# Designing a minibinder for acyl-homoserine-lactone synthase

The target is acyl-homoserine-lactone synthase from Hyphomicrobiales.

Target sequence: MIHVIDAGNRHLYGAELEQHYQIRHQIYVGERKWMALERSDGREVDQFDNADATYLLAIENGRVIGGTRLVPTTCPHLMADVFPFLADVRGLQRGTDVVEWTRIFVVPERRGTDSKVLHTVLAGMFEYCLANDITAITVVMETWWMPRFLELGWEVRPLGLPTMIDGMNCVGTIITVSEDAYRRTLAFKDIEAPVILSRRDAKRAPGERRISHG

Starting minibinder sequence: MEEIKFLREFLKLEIKDPEDLDKIFIKLSKVIFEKIKKEGLEDNFEEFKEVADEVISKLMEFLRKRKR

Predicted starting complex, target first:
């Protein structure tokens, strides 16, 4: 259900990546009113949508229904380059084991008590991080997400005080990656692991080695 | 540990160490979630956001007054 998309395979996901840019515009600009992100082409794209980005997209029957973006903290990233003041108390958090998380979304029709899409994306983020030896996730987020993440049992620590940015109350945070956080996220909506598609089932570039079946 | 001082004029707050910040946000989150539960708003994102933003604003106002 969750597809991992990075520089190595993004050429196989052109249609899905295009959908996700349009959905980001509908949600972040249209719904959440981040007007600084508005573009005339109806796509929400910034300077961190580059070869260093990893996308975790929930795709169902060719449709993107949710997802998020991860960027290495050893590369240019949102908190360090645009909002460093969100880390004024604890300092910017960088390392080969630390990623920045941005752009969480779920399409409106897949939200609510009966839907597992949000928690599948969140669990996929932890599943990806655990598999890649990532120990922490930094986030520039609207502050109202904080109680929701704490309810899931996550260890979330603010990096500074909330600050108004373009009319939104925002905070920088660092989230501990752990098996416990992953399992609690899955359990909250009775989601079975794994949520990331196996290499065998993922799209491949022409000429890539086939995954052997045992 | 790096000593970090909060000097932003917008917030006008002084946090002596990171643990103070952690305690503030734990309390903030508890207050928000208790209010959300009392109003039955756990699954209503827009109303959740509105309630949360109101509580956050009151806490930030309180923190600014402590500095004085």
């Amino acid at each position: 259900m969750i597809h991992v998309i990075d520089a190595g395979n993004r050429h196989l996901y052109g249609a899905e990546l295009e959908q996700h840019y349009q959905i980001r515009h509908q949600i972040y600009v249209g719904e959440r009113k981040w007007m600084a992100l508005e573009r005339s082409d109806g796509r929400e794209v910034d300077q961190f949508d580059n070869a260093d980005a990893t996308y975790l997209l929930a795709i169902e029957n060719g449709r993107v229904i949710g997802g998020t973006r991860l960027v290495p903290t050893t590369c240019p990233h949102l908190m360090a380059d645009v909002f460093p003041f969100l880390a004024d108390v604890r300092g910017l958090q960088r390392g080969t084991d630390v990623v920045e998380w941005t752009r969480i979304f779920v399409v409106p029709e897949r939200r609510g008590t009966d839907s597992k899409v949000l928690h599948t994306v969140l669990a996929g983020m932890f599943e990806y991080c655990l598999a890649n030896d990532i120990t922490a996730i930094t986030v520039v987020m609207e502050t109202w997400w904080m109680p929701r993440f704490l309810e899931l049992g996550w260890e979330v620590r603010p990096l500074g005080l909330p600050t108004m940015i373009d009319g939104m109350n925002c905070v920088g945070t660092i989230i501990t990656v752990s098996e416990d956080a992953y399992r609690r996220t899955l359990a909250f909506k009775d989601i079975e692991a794994p949520v990331i598609l196996s290499r065998r089932d993922a799209k491949r570039a022409p000429g890539e080695r086939r995954i052997s079946h045992g | 540990m790096e000593e970090i001082k909060f000097l932003r004029e917008f917030l006008k707050l002084e946090i002596k160490d990171p643990e103070d910040l952690d305690k503030i946000f734990i309390k903030l989150s508890k207050v928000i979630f208790e209010k959300i539960k009392k109003e039955g708003l756990e699954d209503n994102f827009e109303e959740f956001k509105e309630v949360a933003d109101e509580v956050i604003s009151k806490l930030m106002e309180f923190l600014r007054k402590r500095k004085r």

All structures and binding outcomes here are computed estimates that have not been tested by experiment.

## Helix 3 and the surface around target W144

If K49R goes into the binder, is the complex more or less stable? It is predicted to be about equally stable. In helix 3, both lysine and arginine rest against target W144, and arginine adds a salt bridge to target E142. The cost of drawing both charges away from water may cancel the benefit. The starting design remains the reference, the best so far and the basis for the next design.

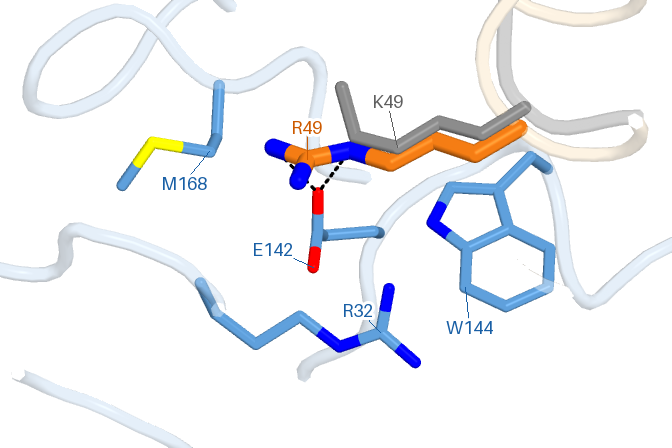
K49R near target R32, E142, W144 and M168, with the old side chain gray, the new one orange and target residues blue. Throughout, dashed lines are the polar contacts of just the one model drawn; only those that persist from model to model count as bonds in the text.

Does F45M compromise recognition of the target? No, predicted recognition is essentially unaffected. Binder F45 lies against target L118, W144, W145 and R148, and methionine keeps all but L118. A flexible nonpolar chain seems an adequate stand-in for the ring, but the reference keeps F45.

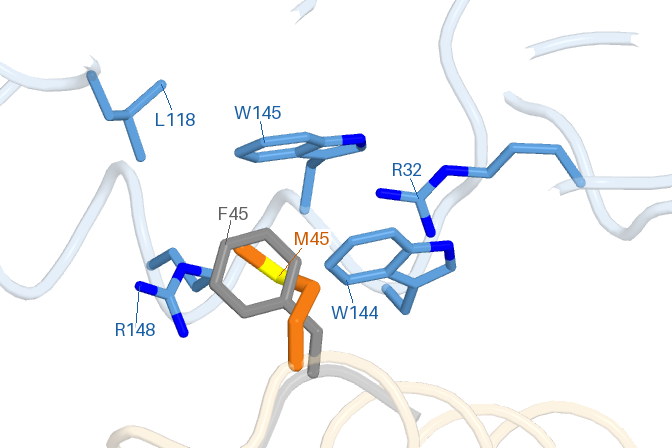
F45M beside target L118, W144, W145 and R148.

Is the design with F10Y and F48L a stronger or a weaker candidate for binding? Weaker, the prediction suggests, and neither replacement is kept. Binder F10, in helix 1, has no lasting target contact, while F48 meets target P147 and R148. Shrinking that ring to leucine may be the problem, but the variant cannot be placed reliably and the two effects cannot be separated.

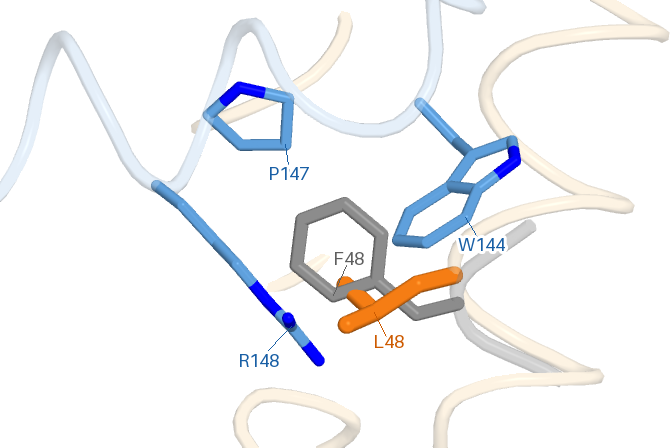
F48L beside target W144, P147 and R148.

Does I56K weaken or strengthen the association with the target? It greatly weakens the modeled association, so I56 stays. This isoleucine nestles against target T143, W144 and N169, whereas the lysine variant has no dependable bound arrangement. Burying a charge at this spot is probably costly.

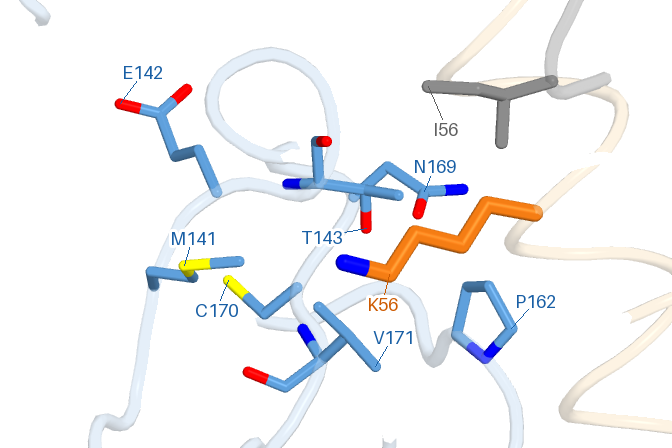
I56K, with the variant laid onto the earlier design's pose, near target E142, T143, P162 and N169.

## Helix 2 and its target neighbors

Which word fits binding with I4E and F25Y: stronger or weaker? Neither; it is predicted to be about equal, and the reference stands. Binder position 4, in helix 1, makes no persistent contact in either form. In helix 2, tyrosine preserves the contacts of F25 with target M146, P158, P162 and V171. It also forms a hydrogen bond to the backbone of target G160, without evident benefit.

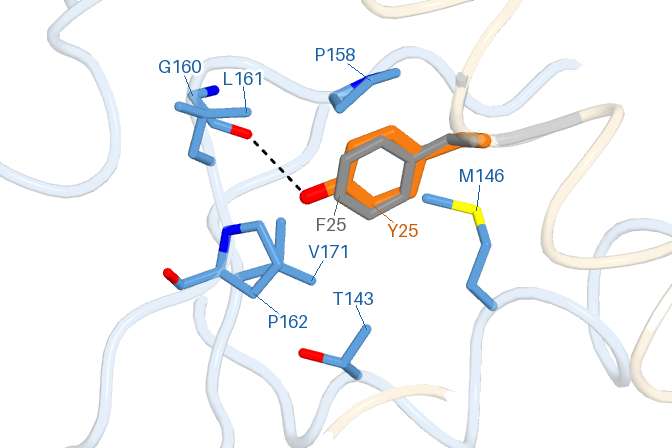
F25Y among target M146, P158, G160, P162 and V171.

If D22R and M60L go into the binder, is the complex more or less stable? Far less stable, by prediction, and both are discarded. Binder D22 forms a salt bridge with target R90 and touches target R157, while M60, in helix 3, meets target P162. The variant's placement is uncertain. An arginine facing these arginines could be repelled, although M60L may also contribute.

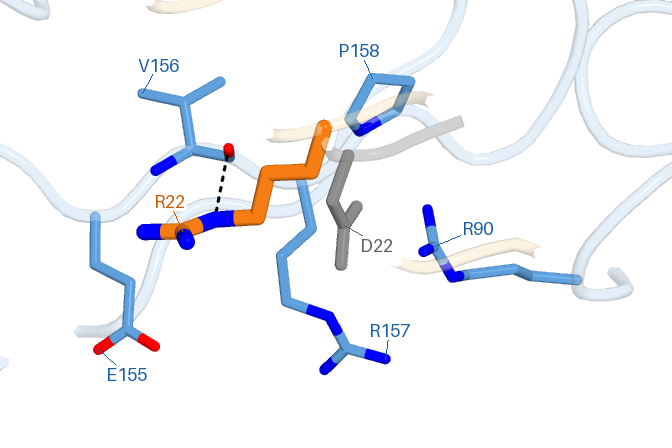
D22R near target R90, E155 and R157.

Does F33M compromise recognition of the target? No, predicted recognition improves greatly. Binder F33 contacts target E151; methionine keeps that contact and also reaches target P147. Nearby, binder K37 gains a salt bridge to E151. The slimmer, flexible side chain may fit the proline better while letting the charges approach. This design becomes the reference.

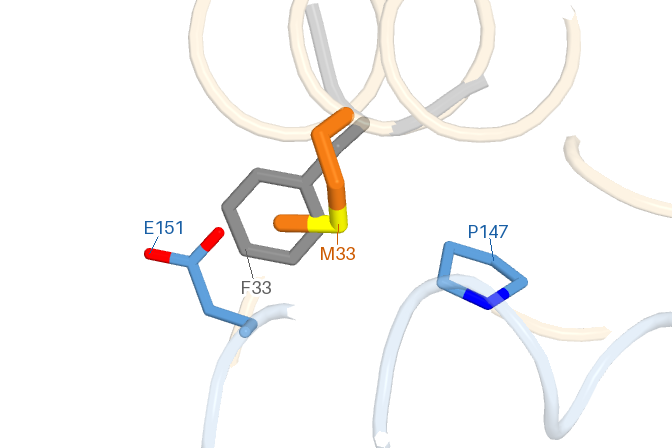
F33M beside target P147 and E151.

Is the design with R8M and D22H a stronger or a weaker candidate for binding? Weaker, it seems from the model, so neither is carried forward. Binder position 8, in helix 1, has no regular target partner before or after. H22 gives up the salt bridge to target R90, hydrogen-bonds to the backbone of target V156 and leans on R157 and P158.

Binder E19 now pairs with R90, but binder L21 loses target L161 and binder I56 loses target N169. The acid at position 22 may help seat the wider interface, though its replacement is not tested alone.

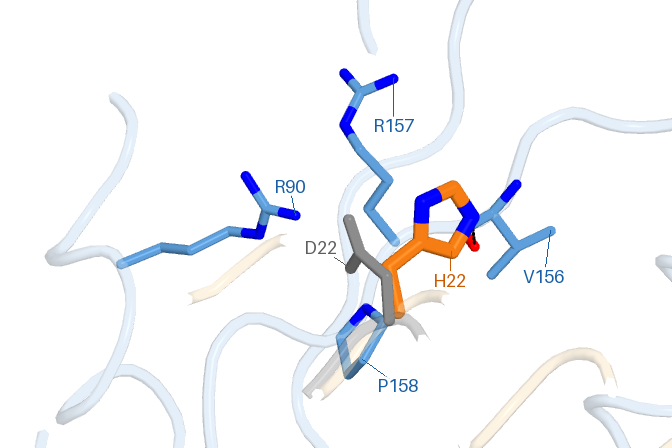
D22H near target R90, V156, R157 and P158.

## Around target P147 and R148

Do L11Y and F48Q together weaken or strengthen the association? They are predicted to weaken it, and the reference is unchanged. Neither residue at binder position 11, in helix 1, engages the target consistently. Reference F48 covers target W144, P147 and R148, whereas glutamine only grazes R148, and the bridge from binder K37 to target E151 disappears. Together with the design containing F48L, this suggests that the patch suits a broad aromatic ring.

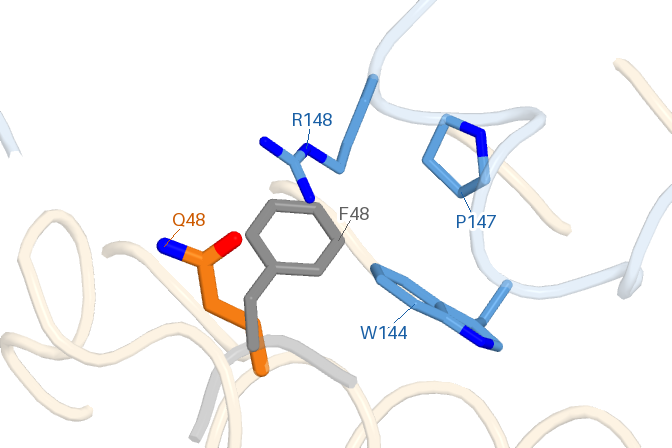
F48Q beside target W144, P147 and R148.

Which word fits binding with S29N and F45I: stronger or weaker? Stronger, as modeled. In helix 2, N29 keeps serine's contact with target P147 and extends to L150. In helix 3, I45 retains the ring's contacts with target W144, W145 and R148. Binder L21 gains target L159, while binder P18 loses a backbone hydrogen bond to target R90 and binder D22 loses target R157.

A closer overall fit may explain the gain, but neither replacement can be credited alone. Both join F33M in the new reference.

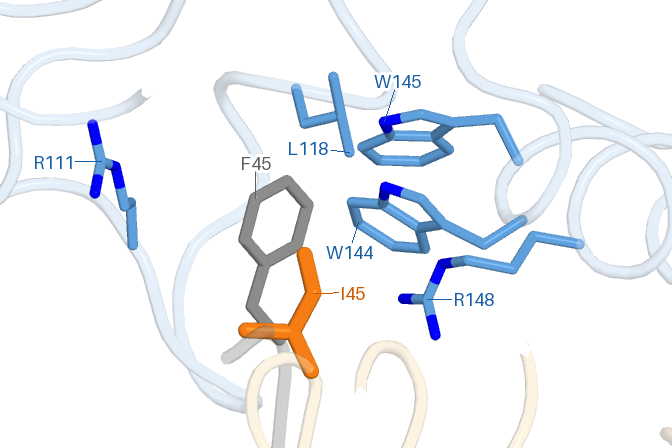
F45I beside target L118, W144, W145 and R148.

## The target's L161–P162 loop and the binder's periphery

If F62I goes into the binder, is the complex more or less stable? About equally stable, according to the prediction. Neither side chain at this helix 3 position maintains contact with the target, which probably explains the indifference. The reference keeps F62.

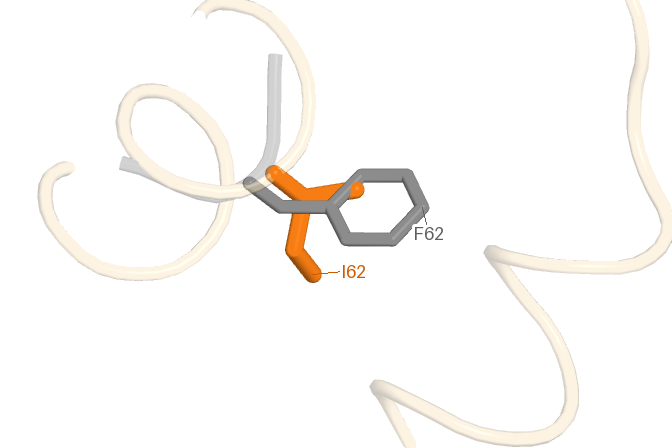
F62I, with no target residue close enough to be drawn.

Does F25I compromise recognition of the target? Yes, predicted recognition suffers, so F25 stays. From helix 2, isoleucine still reaches target M146 and P158 but loses P162 and V171. Since tyrosine preserves all these contacts, the site seems to need the span of an aromatic ring.

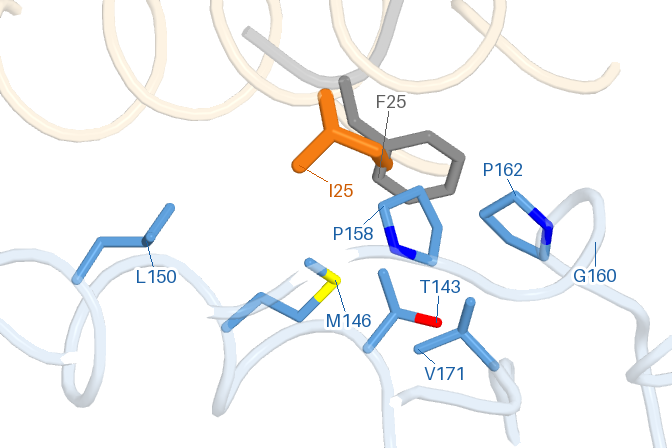
F25I among target M146, P158, P162 and V171.

Is the D17T design a stronger or a weaker candidate for binding? Neither; it appears equivalent in the model and is not adopted. Both residues at this binder loop position merely brush target V89, so their chemistry may matter little. Binder P18 regains its backbone hydrogen bond to target R90 with no clear advantage.

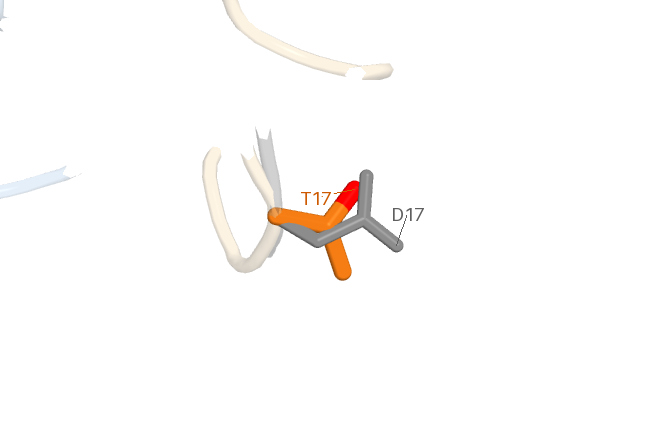
D17T, with no target residue near enough to appear.

Do I24L and F62I together weaken or strengthen the association? They are predicted to do neither, and the reference stands. In helix 2, I24 has no sustained target contact and leucine only skims target L161. Binder position 62 again stays out of the interface. Both positions seem peripheral.

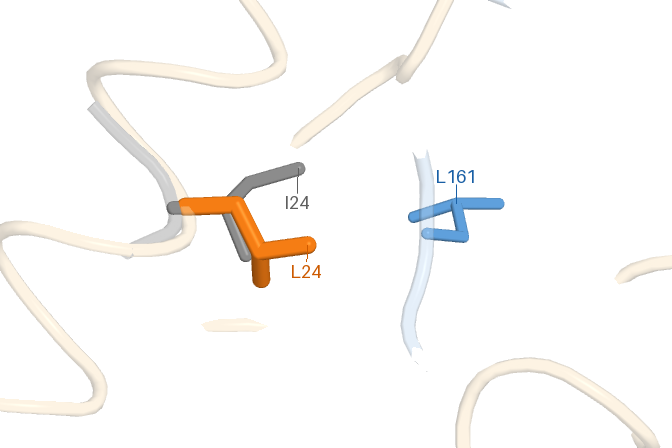
I24L near target L161.

Which word fits binding with M60F: stronger or weaker? Weaker, by prediction, so M60 stays. In helix 3, phenylalanine keeps methionine's contact with target P162 and adds L161, while binder P18 regains its backbone hydrogen bond to target R90. These contacts do not explain the decline.

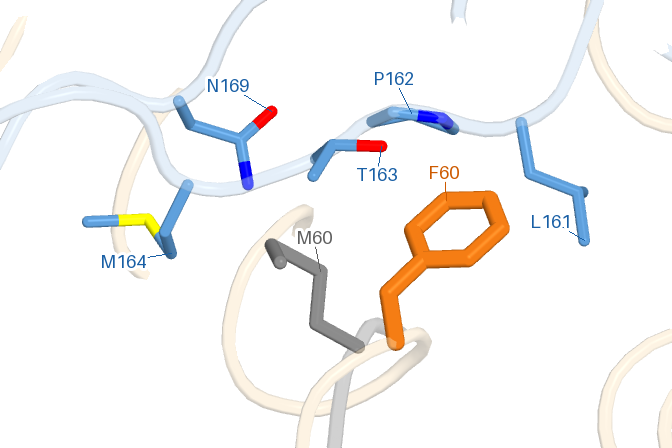
M60F near target L161, P162, T163 and M164.

If I56T and M60I go into the binder, is the complex more or less stable? It is expected to be less stable, and neither is kept. T56 retains target T143 and N169 but trades W144 for P162, which binder position 60 still touches. Binder S57 gains a hydrogen bond to target N169, yet binder I45 loses target W145 and R148. Helix 3 may sit less well along its length, through either replacement or both.

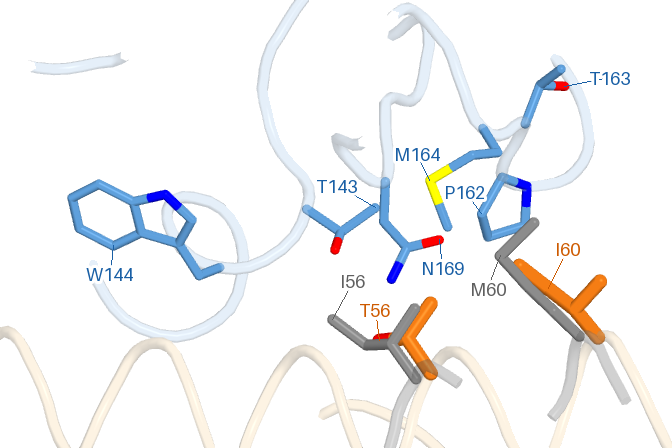
I56T and M60I near target T143, W144, P162 and N169.

## The binder loop between helices 2 and 3

Does D43P compromise recognition of the target? Yes, predicted recognition is severely compromised, so D43 stays. Aspartate touches target T113, whereas proline holds no lasting target contact. Binder M33 and K37 also lose their interactions with target E151. Proline restricts the backbone and may reshape the loop enough to displace helix 2.

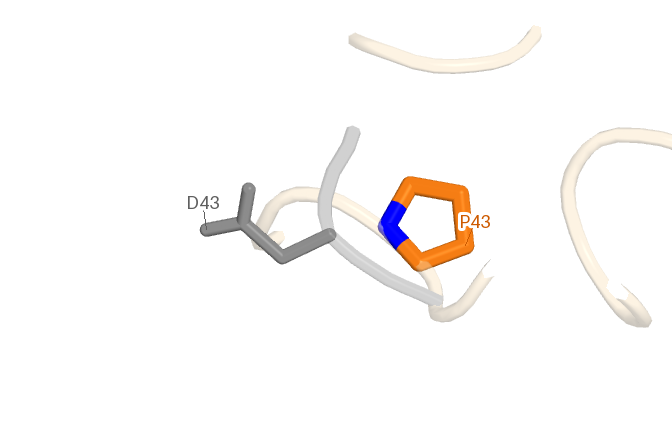
D43P, with the old binder laid onto the new pose and no target residue close enough to be drawn.

## The whole interface

The best design carries S29N, F33M and F45I, and is predicted to bind far better than the starting one.

Final sequence: MEEIKFLREFLKLEIKDPEDLDKIFIKLNKVIMEKIKKEGLEDNIEEFKEVADEVISKLMEFLRKRKR

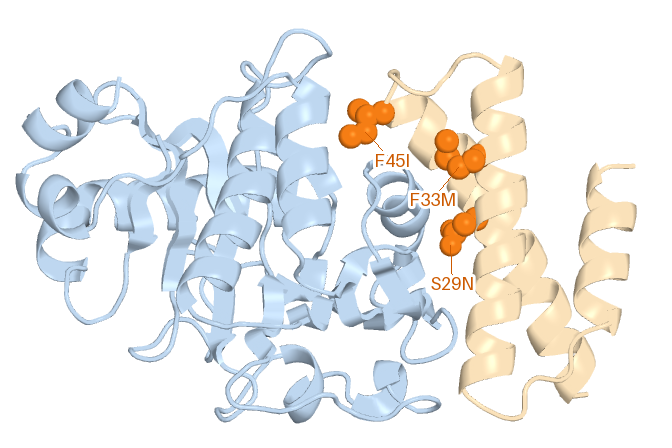
The final complex, with the target pale blue, the binder pale orange and side chains that differ from the start as orange spheres.

The predictions favor a largely nonpolar face across binder helices 2 and 3. In helix 2, this means L21 against target V89 and P158–L161, an aromatic ring at 25 spanning target M146, P158, P162 and V171, and methionine at 33, the clearest single gain. In helix 3, they favor nonpolar I56 and probably aromatic F48 against target W144, with methionine at 60. Position 45 accepts several hydrophobic shapes, and isoleucine there is favored together with N29.

The favored charges are an acid at binder 22 facing target R90 and a lysine at 37 facing target E151, although neither is varied alone. The predictions argue against lysine at 56, proline at 43, isoleucine at 25 and phenylalanine at 60, and, less directly, against losing the acid at 22 or the ring at 48. An added salt bridge or hydrogen bond does not by itself ensure better predicted binding.